Engineer: This site on the CVNH domain-containing protein from Apiospora mixes an exposed strand edge with acidic, basic and greasy side chains. How can a minibinder replace the water around such different groups?

The target: MKAVQIISALIAVSSAVNWGNNCFDEQLDAATGLLTANCDAGDGQGTLKPASINLNECYGWANQKLAAIPQGNYGDSCTDCSISRLVHRLPIYRKTVWLNCTCGDPPVDASLNTGKATPDPFRSGAHHGTAQANKYTLIAEVTSLKNEFGVLKC

The starting binder: GKFVFRIVAIFEETGEVEEIYISVDDEGRATFEVLGEEVRAKVKPPRTFREAEKAGDKFVDEAMKVYKKRGIKLSYIEVEIRELN

The two are predicted to dock like this:
Amino acid sequence: MKAVQIISALIAVSSAVNWGNNCFDEQLDAATGLLTANCDAGDGQGTLKPASINLNECYGWANQKLAAIPQGNYGDSCTDCSISRLVHRLPIYRKTVWLNCTCGDPPVDASLNTGKATPDPFRSGAHHGTAQANKYTLIAEVTSLKNEFGVLKC
Amino acid sequence: GKFVFRIVAIFEETGEVEEIYISVDDEGRATFEVLGEEVRAKVKPPRTFREAEKAGDKFVDEAMKVYKKRGIKLSYIEVEIRELN
Repeated sequence: MKAVQIISALIAVSSAVNWGNNCFDEQLDAATGLLTANCDAGDGQGTLKPASINLNECYGWANQKLAAIPQGNYGDSCTDCSISRLVHRLPIYRKTVWLNCTCGDPPVDASLNTGKATPDPFRSGAHHGTAQANKYTLIAEVTSLKNEFGVLKC
Repeated sequence: GKFVFRIVAIFEETGEVEEIYISVDDEGRATFEVLGEEVRAKVKPPRTFREAEKAGDKFVDEAMKVYKKRGIKLSYIEVEIRELN
């Protein structure tokens, strides 16, 4: 039972909108929170459009975690921020882009999956590992990054 | 920018986790361990996340060869790609 639960806890069971699958060469300006990428325009021709969004519009630091918060201004509470890209092979092929920061007082490492459209009950705040979704994240997470015809939105 | 890689593999039978950290030199060479076995790989030195994805895919392929050789079935495997500044 616990081994099965651990496996389930490490696997995201929701695969809603995920901009990491059709956007490329993402870069974060850590000082400003500006994220840039080249995103599929959705025209069926493989056209890539330059796209940008300021992640302060999308994420904040609350309740000891990074969370999807409209106009959350995570940069006010977090430093040493960067992005990482995860390529999952098993159990399914998927690409995700994560925001990784040191946040709060006292400082702790925090991470957030920027492509998740619904809460991930198995994700921890630090990394993909044994994810532990905060219940506020499960209830309140209604914004995540998405690529709408070559435009990044949250 | 330079890229670093972290593979996480979860063993289906035991639930045990192996983490593998990989860096690539300026020549595209990487040396890392999978279950204590040294693995060497050569890739085009990546300059973008897209190029780093290709490198990461190769590293995962090499790790999976070791797991297969040892008879270890995986429930999960991923590679995390970070850019150093």

Analyst: The binder's fifth strand pairs with the backbone of target Arg85, Val87, Arg89 and Leu90, while its helix meets target Asp25, Arg85, Arg89 and Lys95. All structures and outcomes here are computed, with nothing measured in a lab.

Engineer: What about Y76Q with E78A? Both original strand residues hydrogen-bond to target His88; Tyr76 also touches target Pro91, and Glu78 target Leu86.

Analyst: The variant comes out ahead in the prediction and becomes the parent. The pose shifts, Gln76 hydrogen-bonds to target Leu10's backbone, and Ala78 still contacts Leu86 and His88. Alanine may fit with less desolvation cost, though neither substitution is isolated.

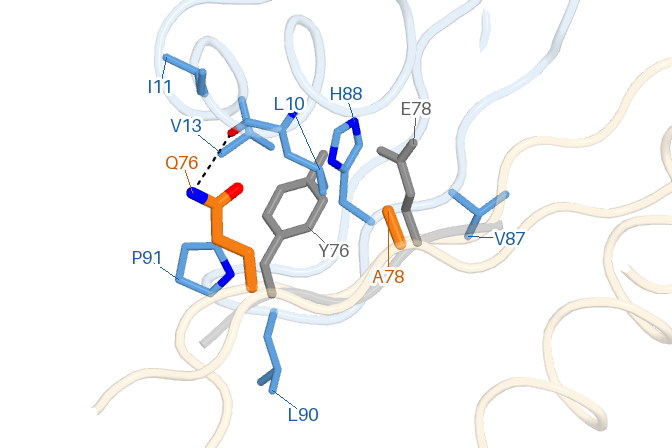
E78A and Y76Q near target Leu10, His88 and Pro91, with old side chains gray, new ones orange and target residues blue. In every panel, a dashed line is a polar contact in that particular model; the text counts only contacts that most of the models share.

Engineer: And T48S with F49Y? Binder Thr48 hydrogen-bonds to target Asp25, and Phe49 rests against target Glu26 and Arg85.

Analyst: The prediction hardly changes, so the parent stays. Tyr49 adds a hydrogen bond to target Ile83's backbone, but Ser48 only grazes Asp25 and binder Arg50 loses its salt bridge there. These may cancel.

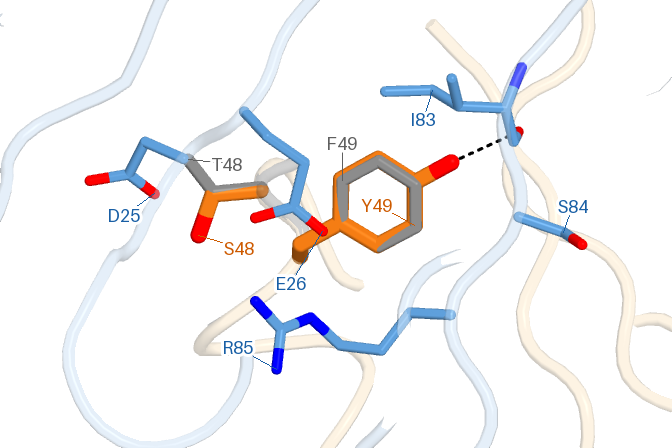
F49Y and T48S near target Asp25, Glu26 and Ile83, with the old binder overlaid on the new pose.

Engineer: What of G1M, I10V, Q76Y and A78E? Binder Gly1 has no steady contact, Ile10 and Gln76 touch target Leu10, and Ala78 touches target Leu86 and His88.

Analyst: This scores below the parent. The hydrogen bonds to His88 return, but both Leu10 contacts go, and Met1 finds no partner. Bonding to His88 apparently offers too little compensation.

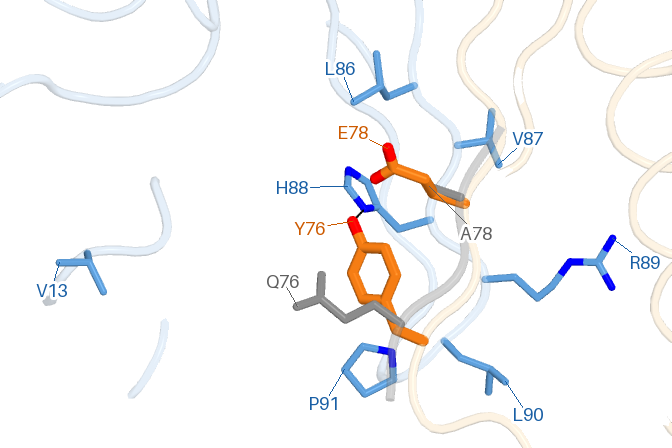
A78E and Q76Y near target Leu86, His88 and Pro91.

Engineer: How about E53A and V60F in the helix? Glu53 forms salt bridges with target Arg85 and Lys95, and Val60 lies against target Arg89.

Analyst: Predicted affinity is far lower. Ala53 loses its contacts, and although Phe60 touches Arg89, binder Asp57 and Asp61 each lose a bond to it. Lost charge pairing and added bulk could both contribute.

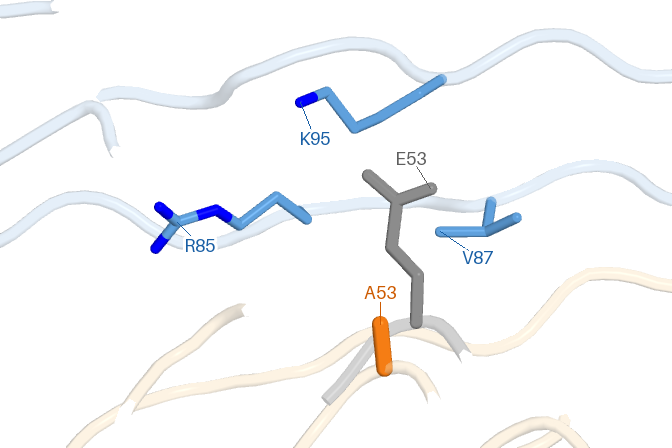
E53A near target Arg85, Val87 and Lys95.

Engineer: Take E19D, D61N, A78G and R82L. Binder Glu19 grazes target Ala3, Asp61 pairs with target Arg89, Ala78 contacts target Leu86 and His88, and Arg82 touches target Ser84.

Analyst: Together they are expected to reduce affinity. Asp19 remains marginal and Leu82 keeps Ser84, but Asn61 offers only a hydrogen bond and Gly78 scarcely reaches the target. Glycine may also loosen the strand.

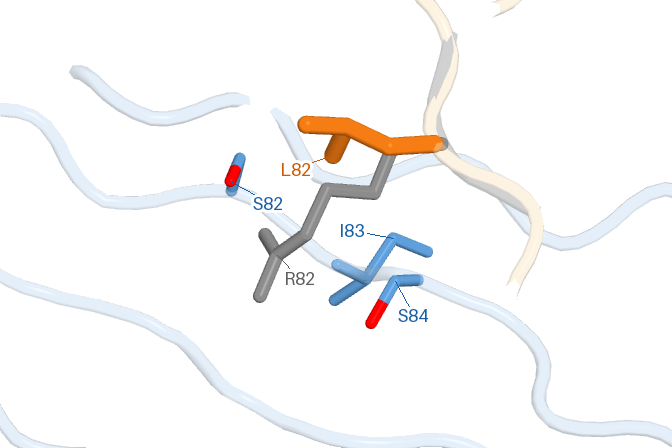
R82L near target Ser82, Ile83 and Ser84, with the old binder overlaid on the new pose.

Engineer: What about R50L with R82V? Binder Arg50 touches target Phe24 and forms a salt bridge with target Asp25; Arg82 contacts target Ser84.

Analyst: The pair falls behind in the prediction. Val82 keeps Ser84, while Leu50 makes only a backbone hydrogen bond to Asp25. The pose also shifts, so the missing bridge need not be the cause.

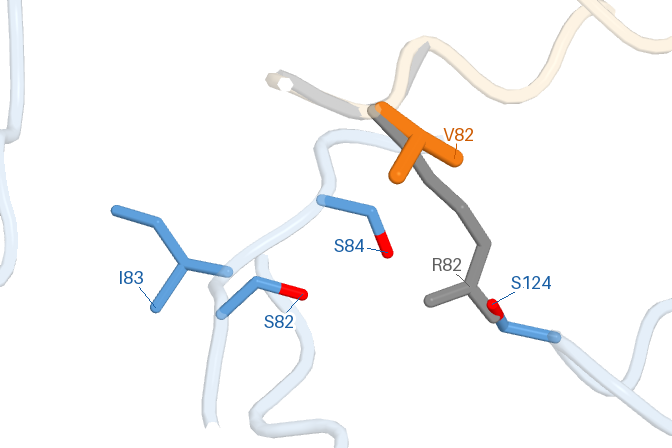
R82V near target Ile83 and Ser84, with the old binder overlaid on the new pose.

Engineer: And E53D, D61E, Q76Y and I77L? Glu53 contacts target Arg85, Val87 and Lys95; Asp61 pairs with target Arg89; Gln76 meets target Leu10; Ile77 lies along target Arg89 and Leu90.

Analyst: Predicted affinity is lower. Leu77 preserves the strand pairing and Tyr76 reaches target His88 and Asp120. Asp53 keeps its salt bridges but loses packing, and Glu61 lets go of Arg89, suggesting that length matters alongside charge.

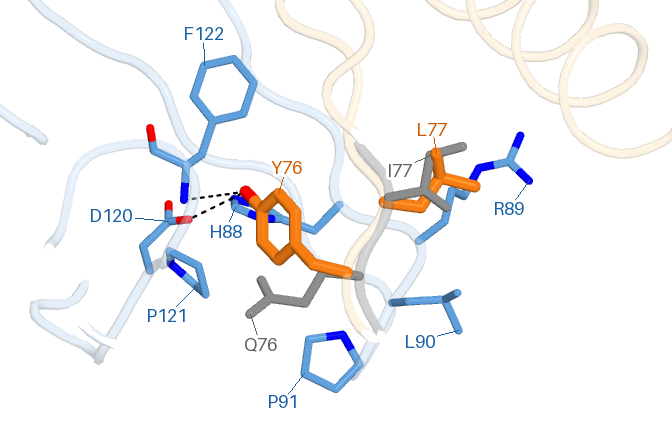
Q76Y and I77L near target His88, Arg89 and Asp120, with the old binder overlaid on the new pose.

Engineer: Binder Ile10 and Gln76 both touch target Leu10. What do I10L and Q76F do?

Analyst: The variant scores level with the parent, which stays. Both contacts vanish and Phe76 settles against target His88, so target Leu10 seems a replaceable partner.

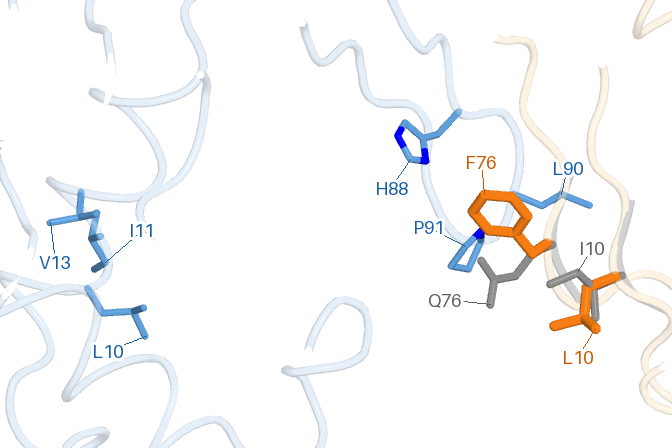
Q76F and I10L near target Leu10 and His88.

Engineer: What about F49M and D57N? Phe49 touches target Glu26 and Arg85, and Asp57 holds target Arg89 through a salt bridge and a backbone hydrogen bond.

Analyst: They are expected to enhance affinity, and both carry forward. Met49 keeps Arg85 and adds a backbone hydrogen bond to target Asp25; Asn57 trades its salt bridge for a hydrogen bond. Flexible methionine may settle better, but the credit can't be divided.

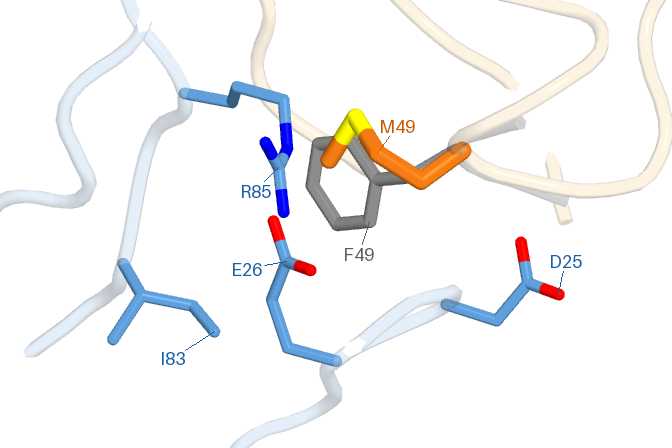
F49M near target Asp25, Glu26 and Arg85.

Engineer: And K44I with M64I? Binder Lys44 has no steady partner, and Met64 brushes target Arg89 and Leu90.

Analyst: Predicted affinity is essentially unchanged, and the parent remains. Ile44 stays clear and Ile64 only skims Arg89, so both positions look peripheral.

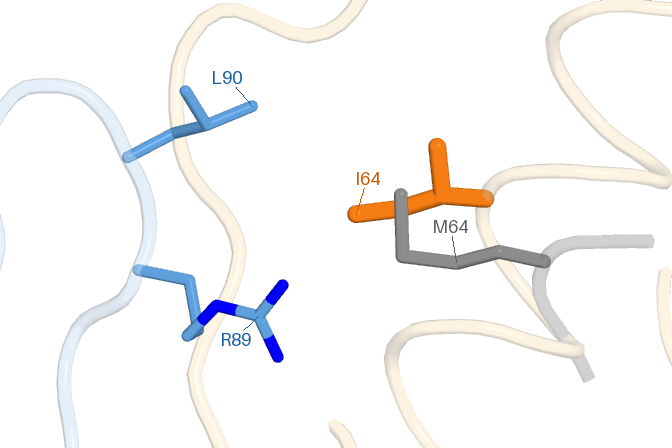
M64I near target Arg89 and Leu90.

Engineer: Consider R50E, Q76M, A78H and I81V. Arg50 pairs with target Asp25, Gln76 now only grazes the region around target Pro91, Ala78 contacts target His88 and Phe122, and Ile81 bonds to target Arg85's backbone.

Analyst: This scores far below the parent, with no reliable placement to read contacts from. Glu50 might repel Asp25, and His78 might crowd the strand.

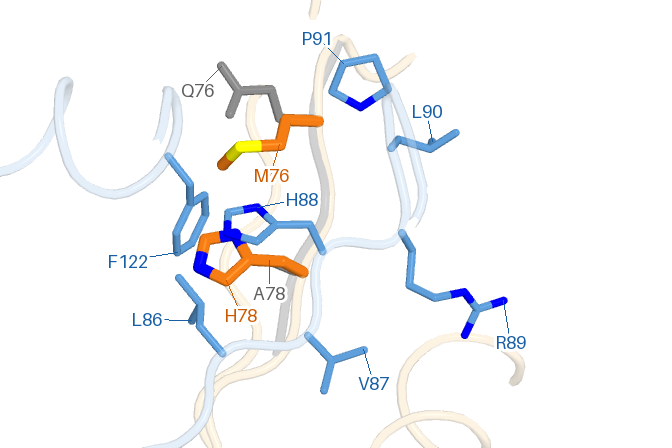
A78H and Q76M near target His88, Pro91 and Phe122, with the variant overlaid on the earlier pose.

Engineer: What of R50Y and E83Q? Binder Arg50 contacts target Phe24 and Asp25, while Glu83 brushes target Gln27.

Analyst: The prediction is about even, so neither is kept. Gln83 remains marginal, and Tyr50 retains only the backbone hydrogen bond to Asp25. The salt bridge therefore seems dispensable.

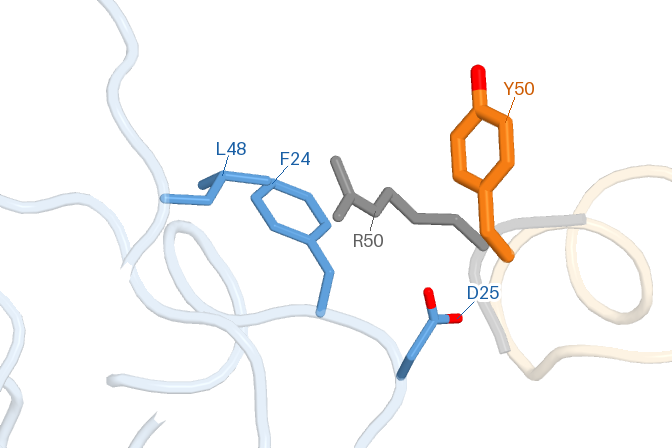
R50Y near target Phe24 and Asp25.

Engineer: And N57E with Q76Y? Asn57 hydrogen-bonds to target Arg89, and Gln76 skims target Leu90 and Pro91.

Analyst: Predicted affinity holds steady, as does the parent. Glu57 forms a salt bridge with Arg89 and reaches target Val87 and Tyr93, while Tyr76 hydrogen-bonds to target His88. Binder Leu74 loses Leu90, perhaps offsetting those gains.

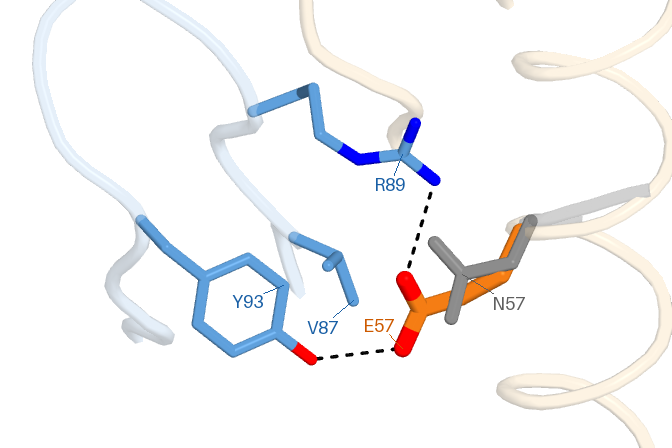
N57E near target Val87, Arg89 and Tyr93.

Engineer: How about V60A, A78N, I81V and R82Q? Val60 touches target Arg89, Ala78 contacts target His88 and Phe122, Ile81 pairs with target Arg85, and Arg82 grazes target Ser84.

Analyst: The variant comes out far behind in the prediction, and its placement is uncertain. Smaller side chains at 60 and 81 may weaken packing, or Asn78 may suit the strand poorly.

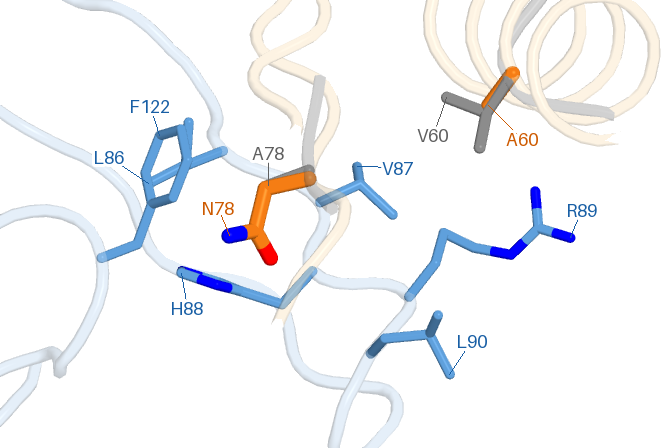
A78N and V60A near target His88, Arg89 and Phe122, with the variant overlaid on the earlier pose.

Engineer: What about I10V, E33K, R40K and E83P? Binder Glu83 brushes target Gln27, and the other three have no steady contact.

Analyst: This scores above the parent and replaces it. Val10 meets target Ile7, Pro83 grazes target Ile83, and neither lysine engages. Binder residues 48 to 50 gain contacts with target Asp25 and Glu26. The effect may be indirect, since Val10 also appeared in a losing variant.

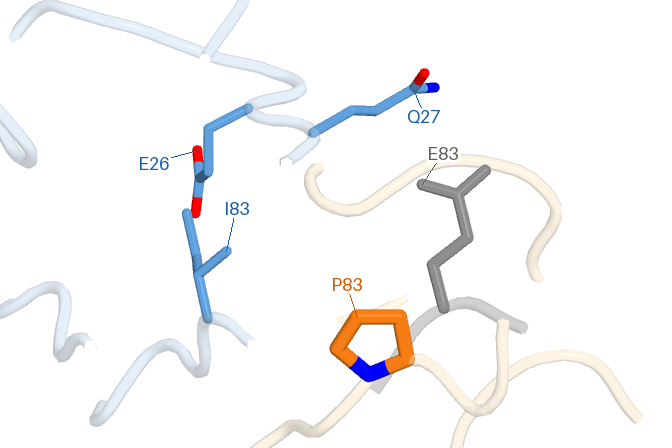
E83P near target Glu26, Gln27 and Ile83.

Engineer: And N57V, V60F, L74T and R82K? Asn57 and Val60 contact target Arg89, Leu74 touches target Leu90, and Arg82 skims target Ser84.

Analyst: They are expected to reduce affinity sharply. Lys82 touches Ser84 and Phe60 keeps Arg89, but Val57 loses its hydrogen bonds, Thr74 scarcely reaches Leu90, and binder Ile77 stops packing against Arg89. The hold on that stretch probably loosens.

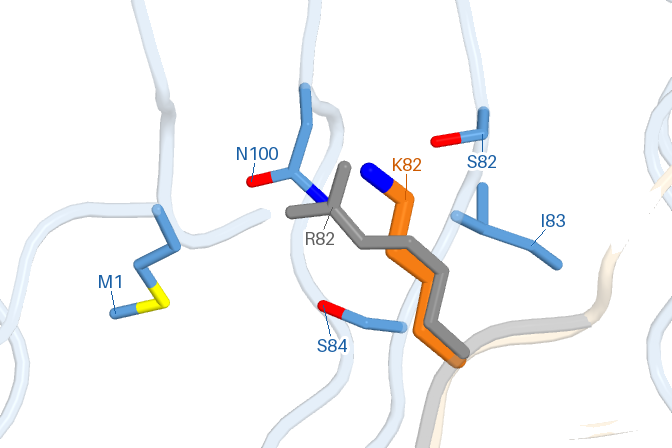
R82K near target Ser82, Ile83 and Ser84.

Engineer: What do L74R and E80G do? Leu74 rests on target Leu90, while Glu80 hydrogen-bonds to target Ser84 and touches target Leu86.

Analyst: Predicted affinity is much lower, and no dependable pose emerges. Arginine would put charge beside a greasy partner, and glycine could destabilize the pairing strand.

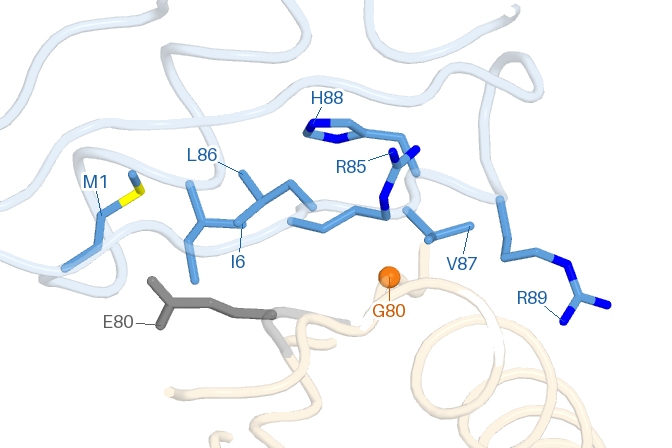
E80G near target Arg85, Leu86 and Val87, with the variant overlaid on the earlier pose.

Engineer: Which design is best overall?

Analyst: The one carrying Y76Q, E78A, F49M, D57N, I10V, E33K, R40K and E83P. It scores far above the start, with a confidently predicted interface.

Its sequence: GKFVFRIVAVFEETGEVEEIYISVDDEGRATFKVLGEEVKAKVKPPRTMREAEKAGNKFVDEAMKVYKKRGIKLSQIAVEIRPLN

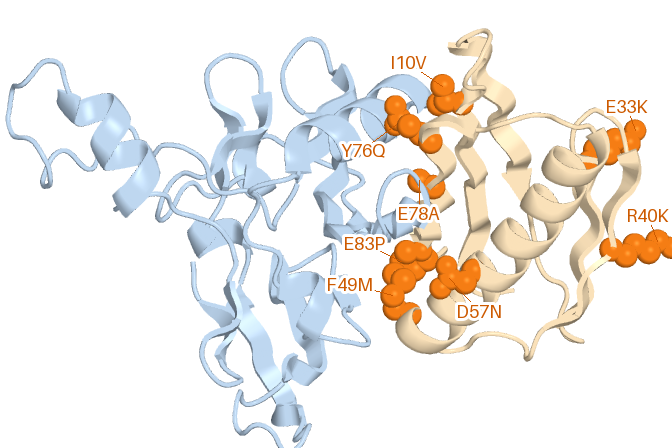
The final complex, with the target pale blue, the binder pale orange and substituted side chains as orange spheres.

Engineer: So what does this target want?

Analyst: The predictions favor backbone pairing from binder Ile77, Val79 and Ile81 to the target stretch from Arg85 to Leu90, with small Ala78 against target His88 and Glu80 against target Ser84. On the helix, they favor Glu53 between target Arg85 and Lys95, and a polar residue at 57, compact Val60 and Asp61 around target Arg89. Met49 suits the area by target Asp25, and hydrophobic Leu74 and Val10 cover target Leu90 and Ile7. Position 76 seems tolerant.

Because the substitutions come in groups, the warnings are inferences. The predictions disfavor glycine in the pairing strand, larger polar residues at 78, phenylalanine at 60, an acid at 50, and stripping the polar partners from the target's basic side chains.